# Mutations in a minibinder against a Xylariales EthD domain-containing protein

The starting design was a 93-residue minibinder modelled against an EthD domain-containing protein from Xylariales. All structures, and every judgement of whether a mutation raised, lowered or preserved binding, came from computation rather than measurement.

Target: MSSKQVIVNILYPKEAASNFDMEYYIKTHMPLVQKIWGPLGLKSWTVGTVNPESGFHVQAFLVWDSLDAFEKAPADEIFGDIKNFTNATPVRWVGQLYGHSAISS

Starting design: SMSVNEKLQKLVDLINKEGLTIEEAVEEIEDMKIEYKQKTDSNGRPYFILKLVGEDGDPMYVKLFLYEDDGKLEVMSINGFDSEAEYKAAVAN

Co-folded model of the target and the binder:
Amino acid sequence: MSSKQVIVNILYPKEAASNFDMEYYIKTHMPLVQKIWGPLGLKSWTVGTVNPESGFHVQAFLVWDSLDAFEKAPADEIFGDIKNFTNATPVRWVGQLYGHSAISS
Amino acid sequence: SMSVNEKLQKLVDLINKEGLTIEEAVEEIEDMKIEYKQKTDSNGRPYFILKLVGEDGDPMYVKLFLYEDDGKLEVMSINGFDSEAEYKAAVAN
Repeated sequence: MSSKQVIVNILYPKEAASNFDMEYYIKTHMPLVQKIWGPLGLKSWTVGTVNPESGFHVQAFLVWDSLDAFEKAPADEIFGDIKNFTNATPVRWVGQLYGHSAISS
Repeated sequence: SMSVNEKLQKLVDLINKEGLTIEEAVEEIEDMKIEYKQKTDSNGRPYFILKLVGEDGDPMYVKLFLYEDDGKLEVMSINGFDSEAEYKAAVAN
């Protein structure tokens, strides 16, 4: 069992791009995620677009304290909210965090 | 031929799009000839440990962690194992 931090990379399929409500996602969904998962080990989230030639059009990166913390987190309310901004179910890849920095320009 | 990544994407897409039951997901895994172990974590959440082999490539070993709501599945996350040894340990555990 790893004690290292992980990145959860959340990817939304390009096929649902025309119906993706980014305003809801940023202003409602991600604050809900932060409220529920922040106390449980979620440390940051970042959202952006991605070139649809990848197969996806929106990506999020979530840093978690550990894989175990992410896997134990209650998901019903957060996953149940997805229908309010997209018709698609995202794919979520997990990887070990090796480094990150926030640098002011 | 289908790469290991294409096999994995196809399986994930089938589960997520059709809202398969665990039994239906097993049928798809077996139809795709993917070696697997079905497990349940200490919180009662189901997962698969998969060995995927494409026609030309080395195997890929993944944990497919599942979310279940009203008997229908969603793939919660995909986690790659770093080695065959790690995969074998996970299967044995």

The binder's fourth strand paired with the target strand running from V91 to V94, forming backbone hydrogen bonds to R92 and V94. Its second and third strands met the target's helical region from F70 to F79, and its first helix lay against target T89 and W93. This was the first working design, the running best against which each mutant was made and compared. Below, residues belong to the binder unless labelled as the target's.

## L to R at position 8, N to Q at position 16

In the first helix, L8 packed on target W93 and N16 on target T89. The pair of mutations was predicted to be highly deleterious and was discarded. The mutant could not be placed reliably, but a charged arginine may have been a poor substitute for leucine against the tryptophan ring.

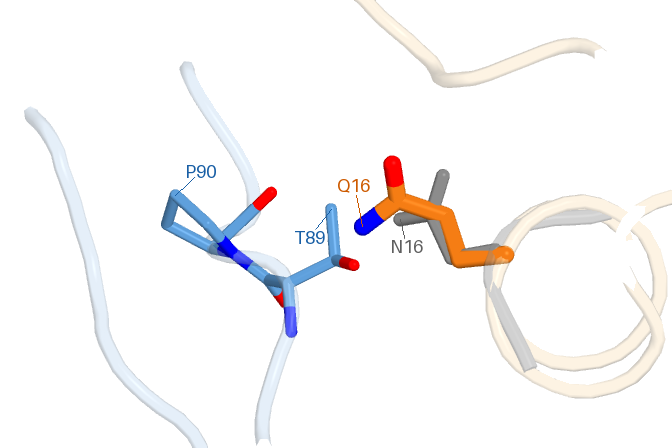
N to Q at position 16, overlaid on the earlier pose near target T89 and P90, with the old side chain gray, the new one orange and target residues blue. Only one of the repeated predictions is pictured each time, with dashes for its possible hydrogen bonds; a bond that most other predictions lack is treated as absent in the text.

## R to Q at position 45, K to A at position 63, S to T at position 77

R45 hydrogen-bonded to the backbone of target E71 and A73, K63 formed a salt bridge with target E71, and S77 touched target F70. Predicted binding weakened sharply, and the mutant was dropped. Its position was uncertain; removing two positive charges near a target glutamate was one plausible cause.

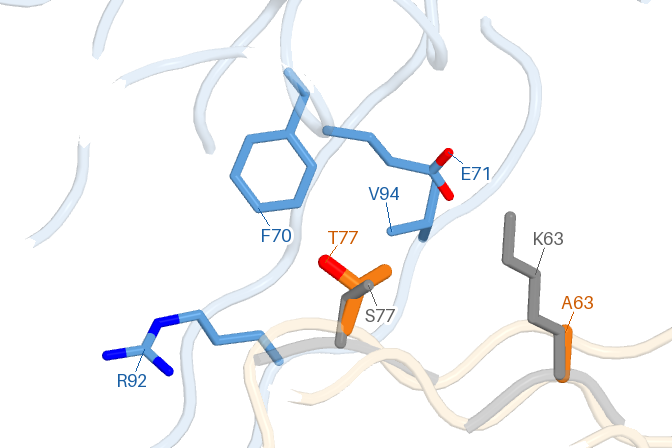
S to T at position 77 and K to A at position 63, overlaid on the earlier pose near target F70, E71, R92 and V94.

## L to K at position 8, N to A at position 16

This mutant also replaced the helix contacts with target W93 and T89. It was predicted to be very harmful and was not kept. No dependable pose emerged, though lysine put a charge at a hydrophobic contact and alanine offered less surface for packing.

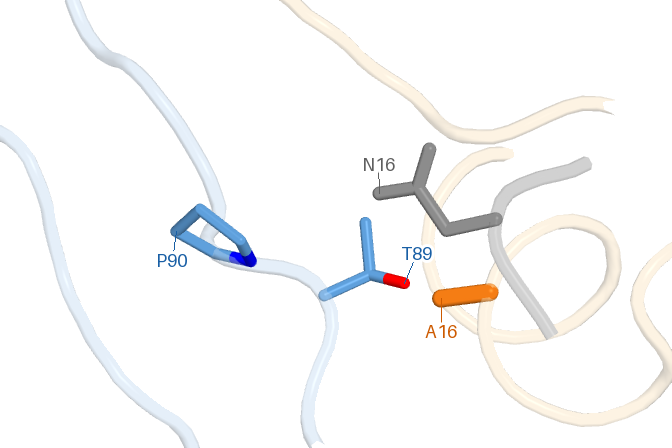
N to A at position 16, near target T89 and P90.

## R to K at position 45, E to I at position 74

R45 bound the target backbone, while E74 packed on target T89 and formed a salt bridge with target R92. These mutations were predicted to diminish binding greatly and were rejected. The arrangement was unresolved. Lysine kept the charge but perhaps could not reproduce arginine's spread of hydrogen bonds, and isoleucine could not form a salt bridge.

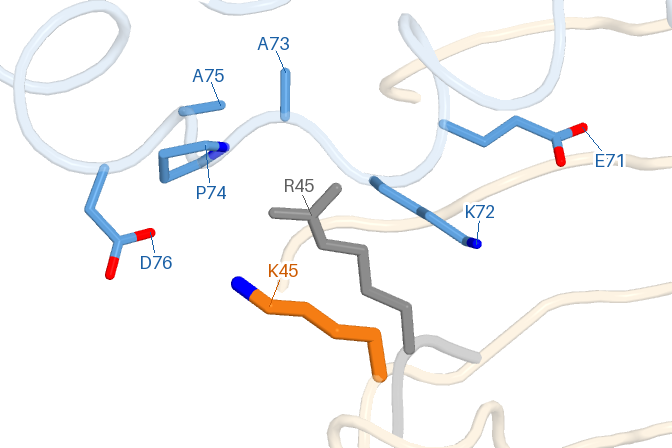
R to K at position 45, beside target E71 through D76.

## N to H at position 16, E to S at position 74, V to I at position 75

N16 and E74 both touched target T89, and V75 made a backbone hydrogen bond to target R92. A large predicted loss of binding ruled the mutant out. Without a trustworthy pose, disruption around target T89 remained only a possible explanation.

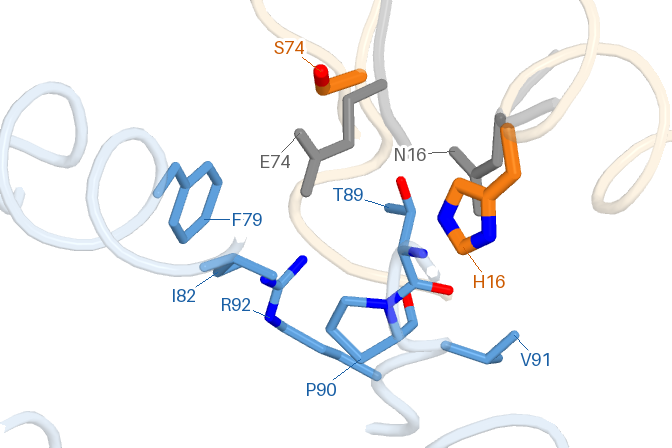
N to H at position 16 and E to S at position 74, overlaid on the earlier pose near target F79, T89 and R92.

## E to N at position 74, V to F at position 75, I to V at position 78

All three fourth-strand residues contacted target R92; I78 also paired with the backbone of target V94 and packed on target W93. The combination was predicted to be severely deleterious and was set aside. No convincing complex formed, possibly because the altered side chains disturbed the strand pairing.

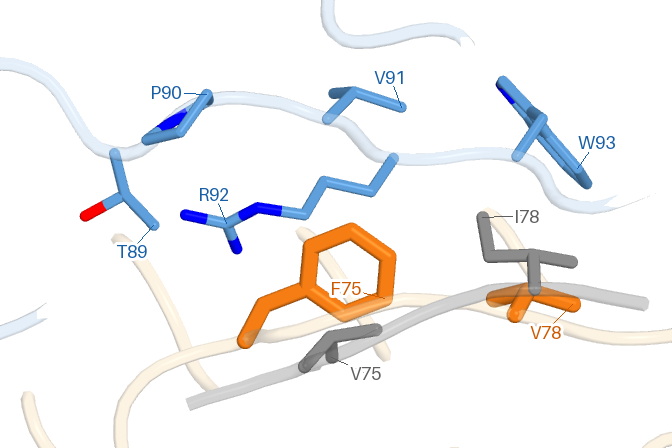
I to V at position 78 and V to F at position 75, along target T89 through W93.

## Q to M at position 9, N to T at position 79

Q9, in the first helix, had no consistent target contact, and N79 packed on target V94. The mutations were predicted to strengthen binding greatly, and the mutant became the working design. M9 now packed on target V91, while T79 retained target V94 and also touched target L67. Methionine added hydrophobic contact and threonine favors strands, so either could have contributed.

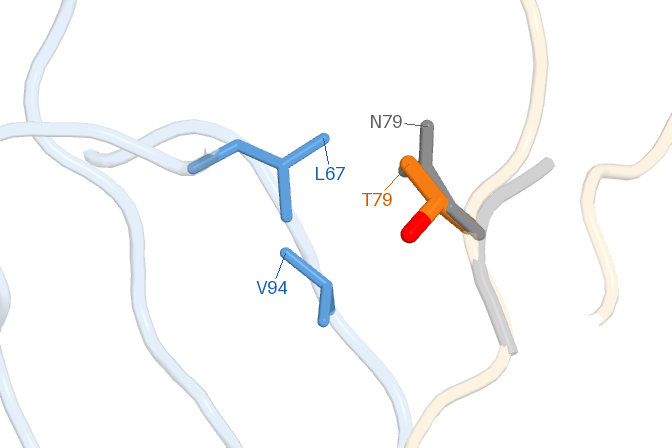
N to T at position 79, near target L67 and V94.

## L to Q at position 8, V to I at position 12, E to D at position 74

L8 packed on target W93, V12 grazed target V91, and E74 packed on target T89. The mutant, predicted to be very harmful, was discarded. Neither Q8 nor I12 held a target contact, and the shorter D74 scarcely reached target T89. Lost packing was the likely cause.

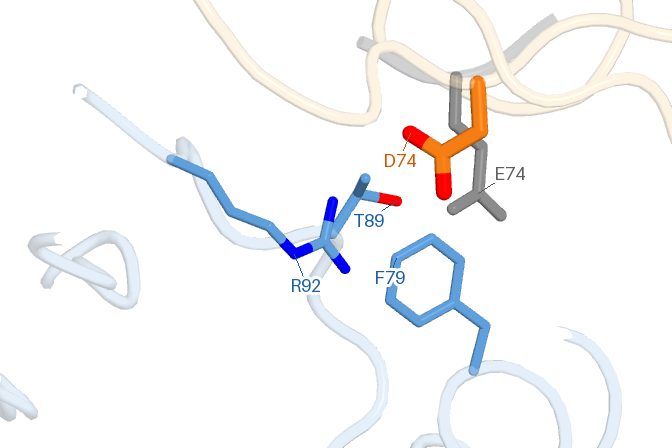
E to D at position 74, near target F79, T89 and R92.

## N to S at position 43, G to P at position 80

N43, in a loop, brushed target K72; G80, in the fourth strand, made no lasting contact. This pair was predicted to be beneficial and was carried forward. S43 only grazed target E71, but P80 packed on target W93. Proline rings sit well against aromatic rings, making this the likelier, though unisolated, source of the gain.

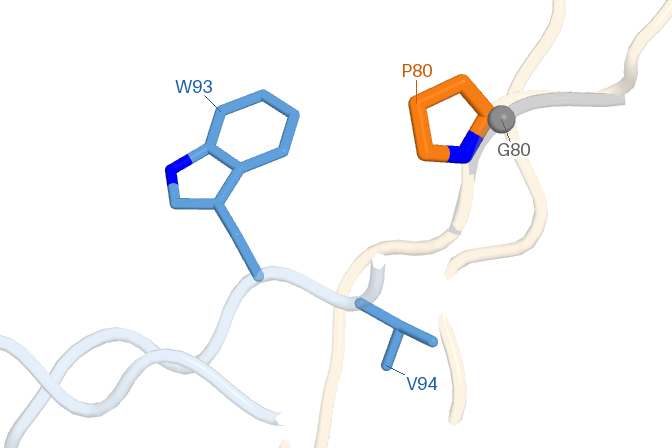
G to P at position 80, near target W93 and V94.

## S to R at position 43, R to L at position 45

S43 lightly touched target E71, and R45 bound the backbone of target E71 and A73. Binding was predicted to diminish drastically, so the working design stood. R43 hydrogen-bonded to the backbone of target E71 and K72, whereas L45 hardly met the target. An arginine in the loop apparently could not replace the one on the strand.

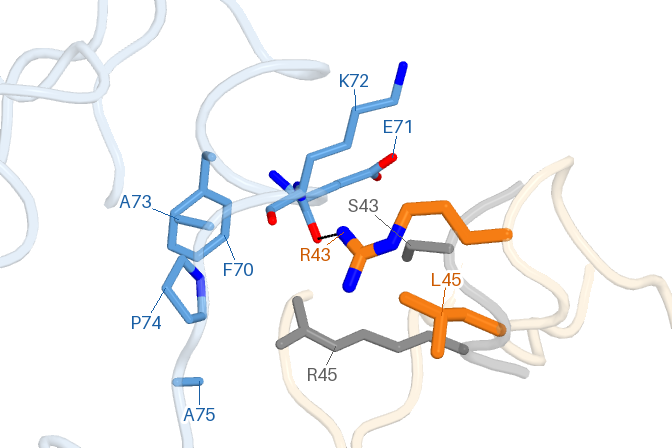
R to L at position 45 and S to R at position 43, beside target F70 through A75.

## F to R at position 65, M to F at position 76

F65 packed on target E71, and M76 on target F70 and F79. The mutations were predicted to weaken binding severely and were dropped. Yet R65 added a salt bridge and a backbone hydrogen bond to target E71, and F76 additionally reached target A75. These contacts did not explain the loss.

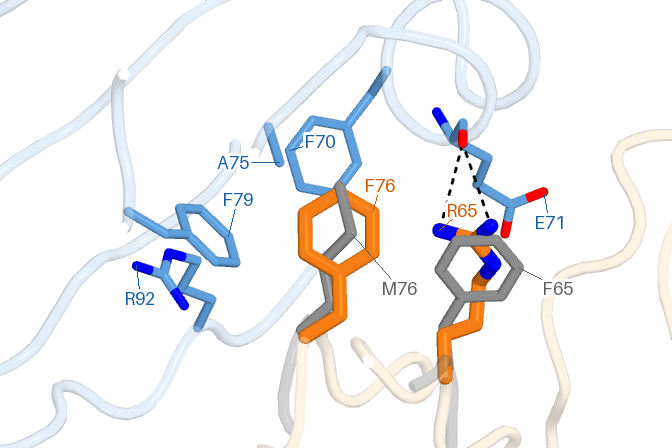
M to F at position 76 and F to R at position 65, near target F70, E71, A75 and F79.

## R to Y at position 45, K to Y at position 63

Both original residues engaged target E71, through its backbone and side chain respectively. The double tyrosine mutant was predicted to be highly deleterious and went no further. Its placement was unreliable, and the loss of both positive charges was again a plausible reason.

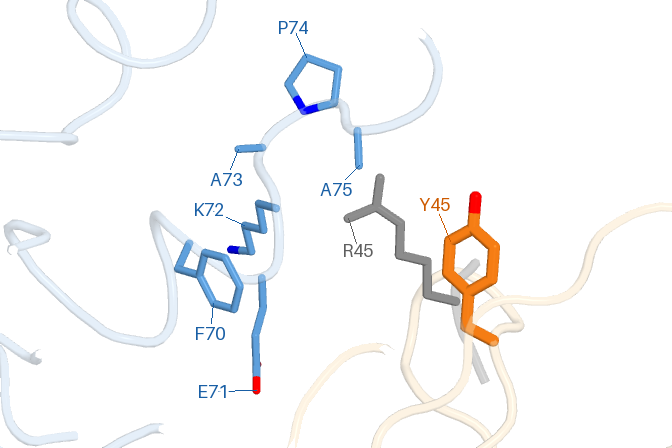
R to Y at position 45, beside target F70 through A75.

## K to Y at position 10, V to T at position 53, E to D at position 55

None of these helix and loop residues steadily touched the target. The mutations were predicted to be neutral and were not adopted. The replacements also stayed off the interface, which probably explained the tolerance, although D41 moved near the like-charged target E71.

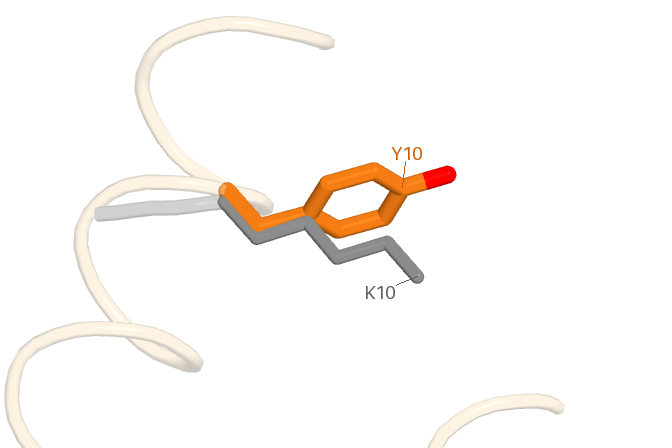
K to Y at position 10, with no target residue close enough to be drawn.

## F to Y at position 65, D to A at position 82

F65 lay against target E71, and the loop residue D82 skimmed target Q96. Predicted to be harmless but no improvement, the mutant was left behind. Y65 kept the packing and added a hydrogen bond to the backbone of target E71, while A82 made no steady contact. D41 again approached target E71, perhaps offsetting any gain.

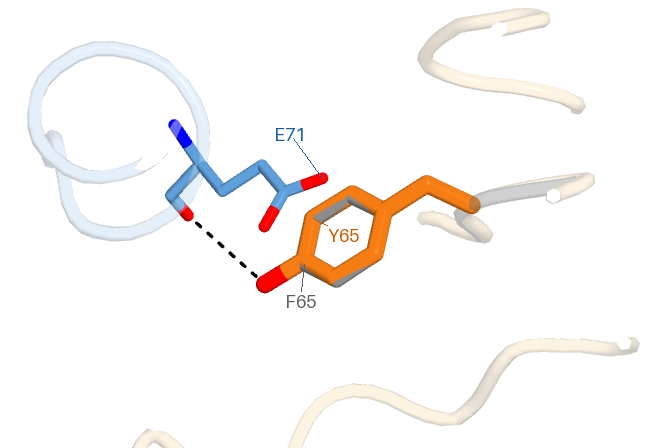
F to Y at position 65, near target E71.

## Y to H at position 67, I to M at position 78

Y67 packed on target A75, D76 and F79 and hydrogen-bonded to target D76; I78 paired with the target strand and touched target W93. The mutant was predicted to be harmful and was rejected. Both replacements kept these contacts, and M78 also reached target V91. However, R45 traded target A73 for K72, T79 lost target L67, and D69 neared target D76, suggesting a poorer fit with some charge repulsion.

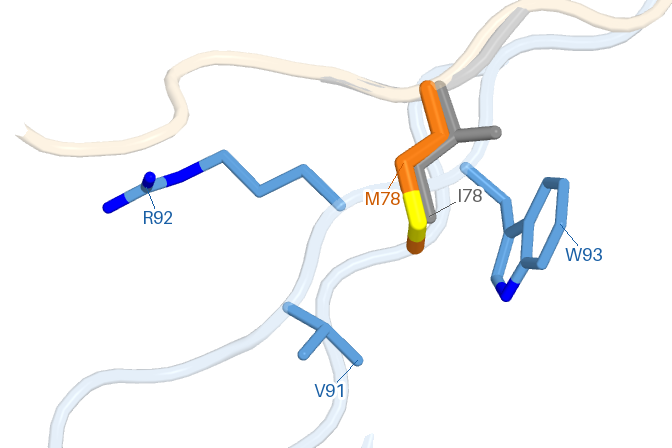
I to M at position 78, near target V91, R92 and W93.

## V to I at position 12, K to T at position 63

V12 lay at the edge of target V91, and K63 paired with target E71. The mutations were predicted to diminish binding steeply and were not retained. I12 remained a marginal contact, while T63 no longer engaged the target, pointing to the lost salt bridge as the probable cause.

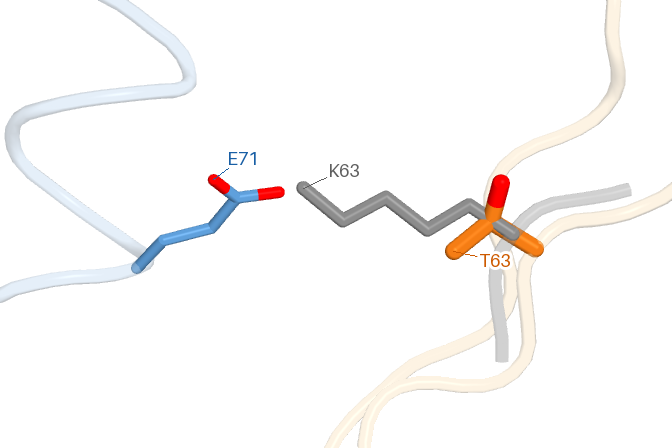
K to T at position 63, near target E71.

## S to F at position 42, S to L at position 77

S42 brushed target K72, and S77 lightly touched target F70, R92 and V94. Predicted binding weakened greatly, leaving the working design unchanged. The mutant had no reliable pose. Position 77 may have had little room for anything larger than serine, although phenylalanine in the loop could also have interfered.

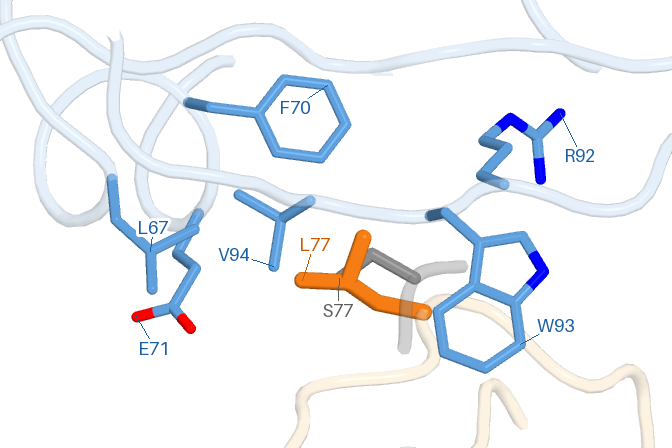
S to L at position 77, among target L67, F70, E71, R92 and V94.

## S to T at position 3, F to L at position 65, D to M at position 69

S3 and D69 lacked steady target contacts, and F65 packed on target E71. These mutations were predicted to boost binding and entered the working design. T3 stayed clear of the target, L65 preserved the packing, and M69 packed on target D76. S77 settled against target F70, while T79 lost target L67. Replacing an acid near target D76 with a neutral side chain may have helped, but was not tested alone.

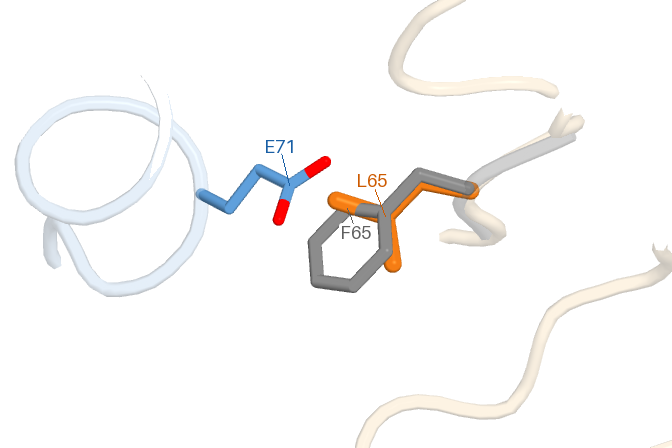
F to L at position 65, near target E71.

## Final design

The last mutant was the best overall, with a confidently modelled interface and much stronger predicted binding than the start. It carried the mutations T3, M9, S43, L65, M69, T79 and P80.

Final design: SMTVNEKLMKLVDLINKEGLTIEEAVEEIEDMKIEYKQKTDSSGRPYFILKLVGEDGDPMYVKLLLYEMDGKLEVMSITPFDSEAEYKAAVAN

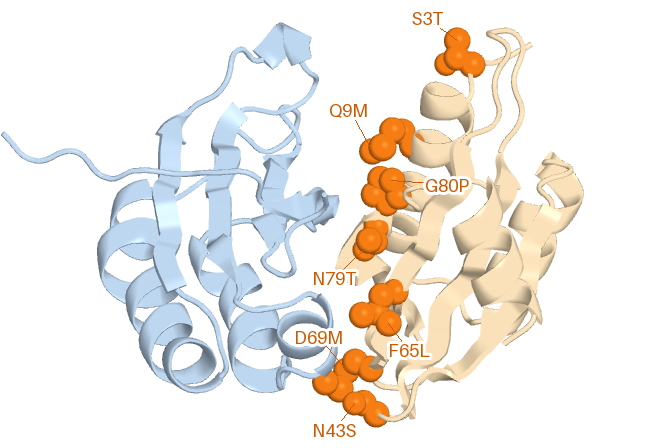
The final complex, with the target pale blue, the binder pale orange and side chains differing from the start as orange spheres.

## What the predictions favored

Because mutations always came in groups, preferences at single positions were inferences. The predictions favored a strand paired with target R92 and V94 through I78, flanked by nonpolar packing: L8, I78 and P80 on target W93, M9 on target V91, and T79 on target V94. N16 and E74 were best retained against target T89.

On the helical side, the predictions favored R45 for the backbone of target E71 and A73, K63 for the salt bridge, and leucine or an aromatic residue at position 65. Flexible M76 and small S77 suited target F70, while Y67 and uncharged M69 suited target D76.

The changes to avoid were polar or charged residues at position 8, larger side chains at positions 76 and 77, and any tested replacement of N16, R45, K63 or E74. Each appeared only in mutants predicted to bind far more weakly, even where new contacts formed.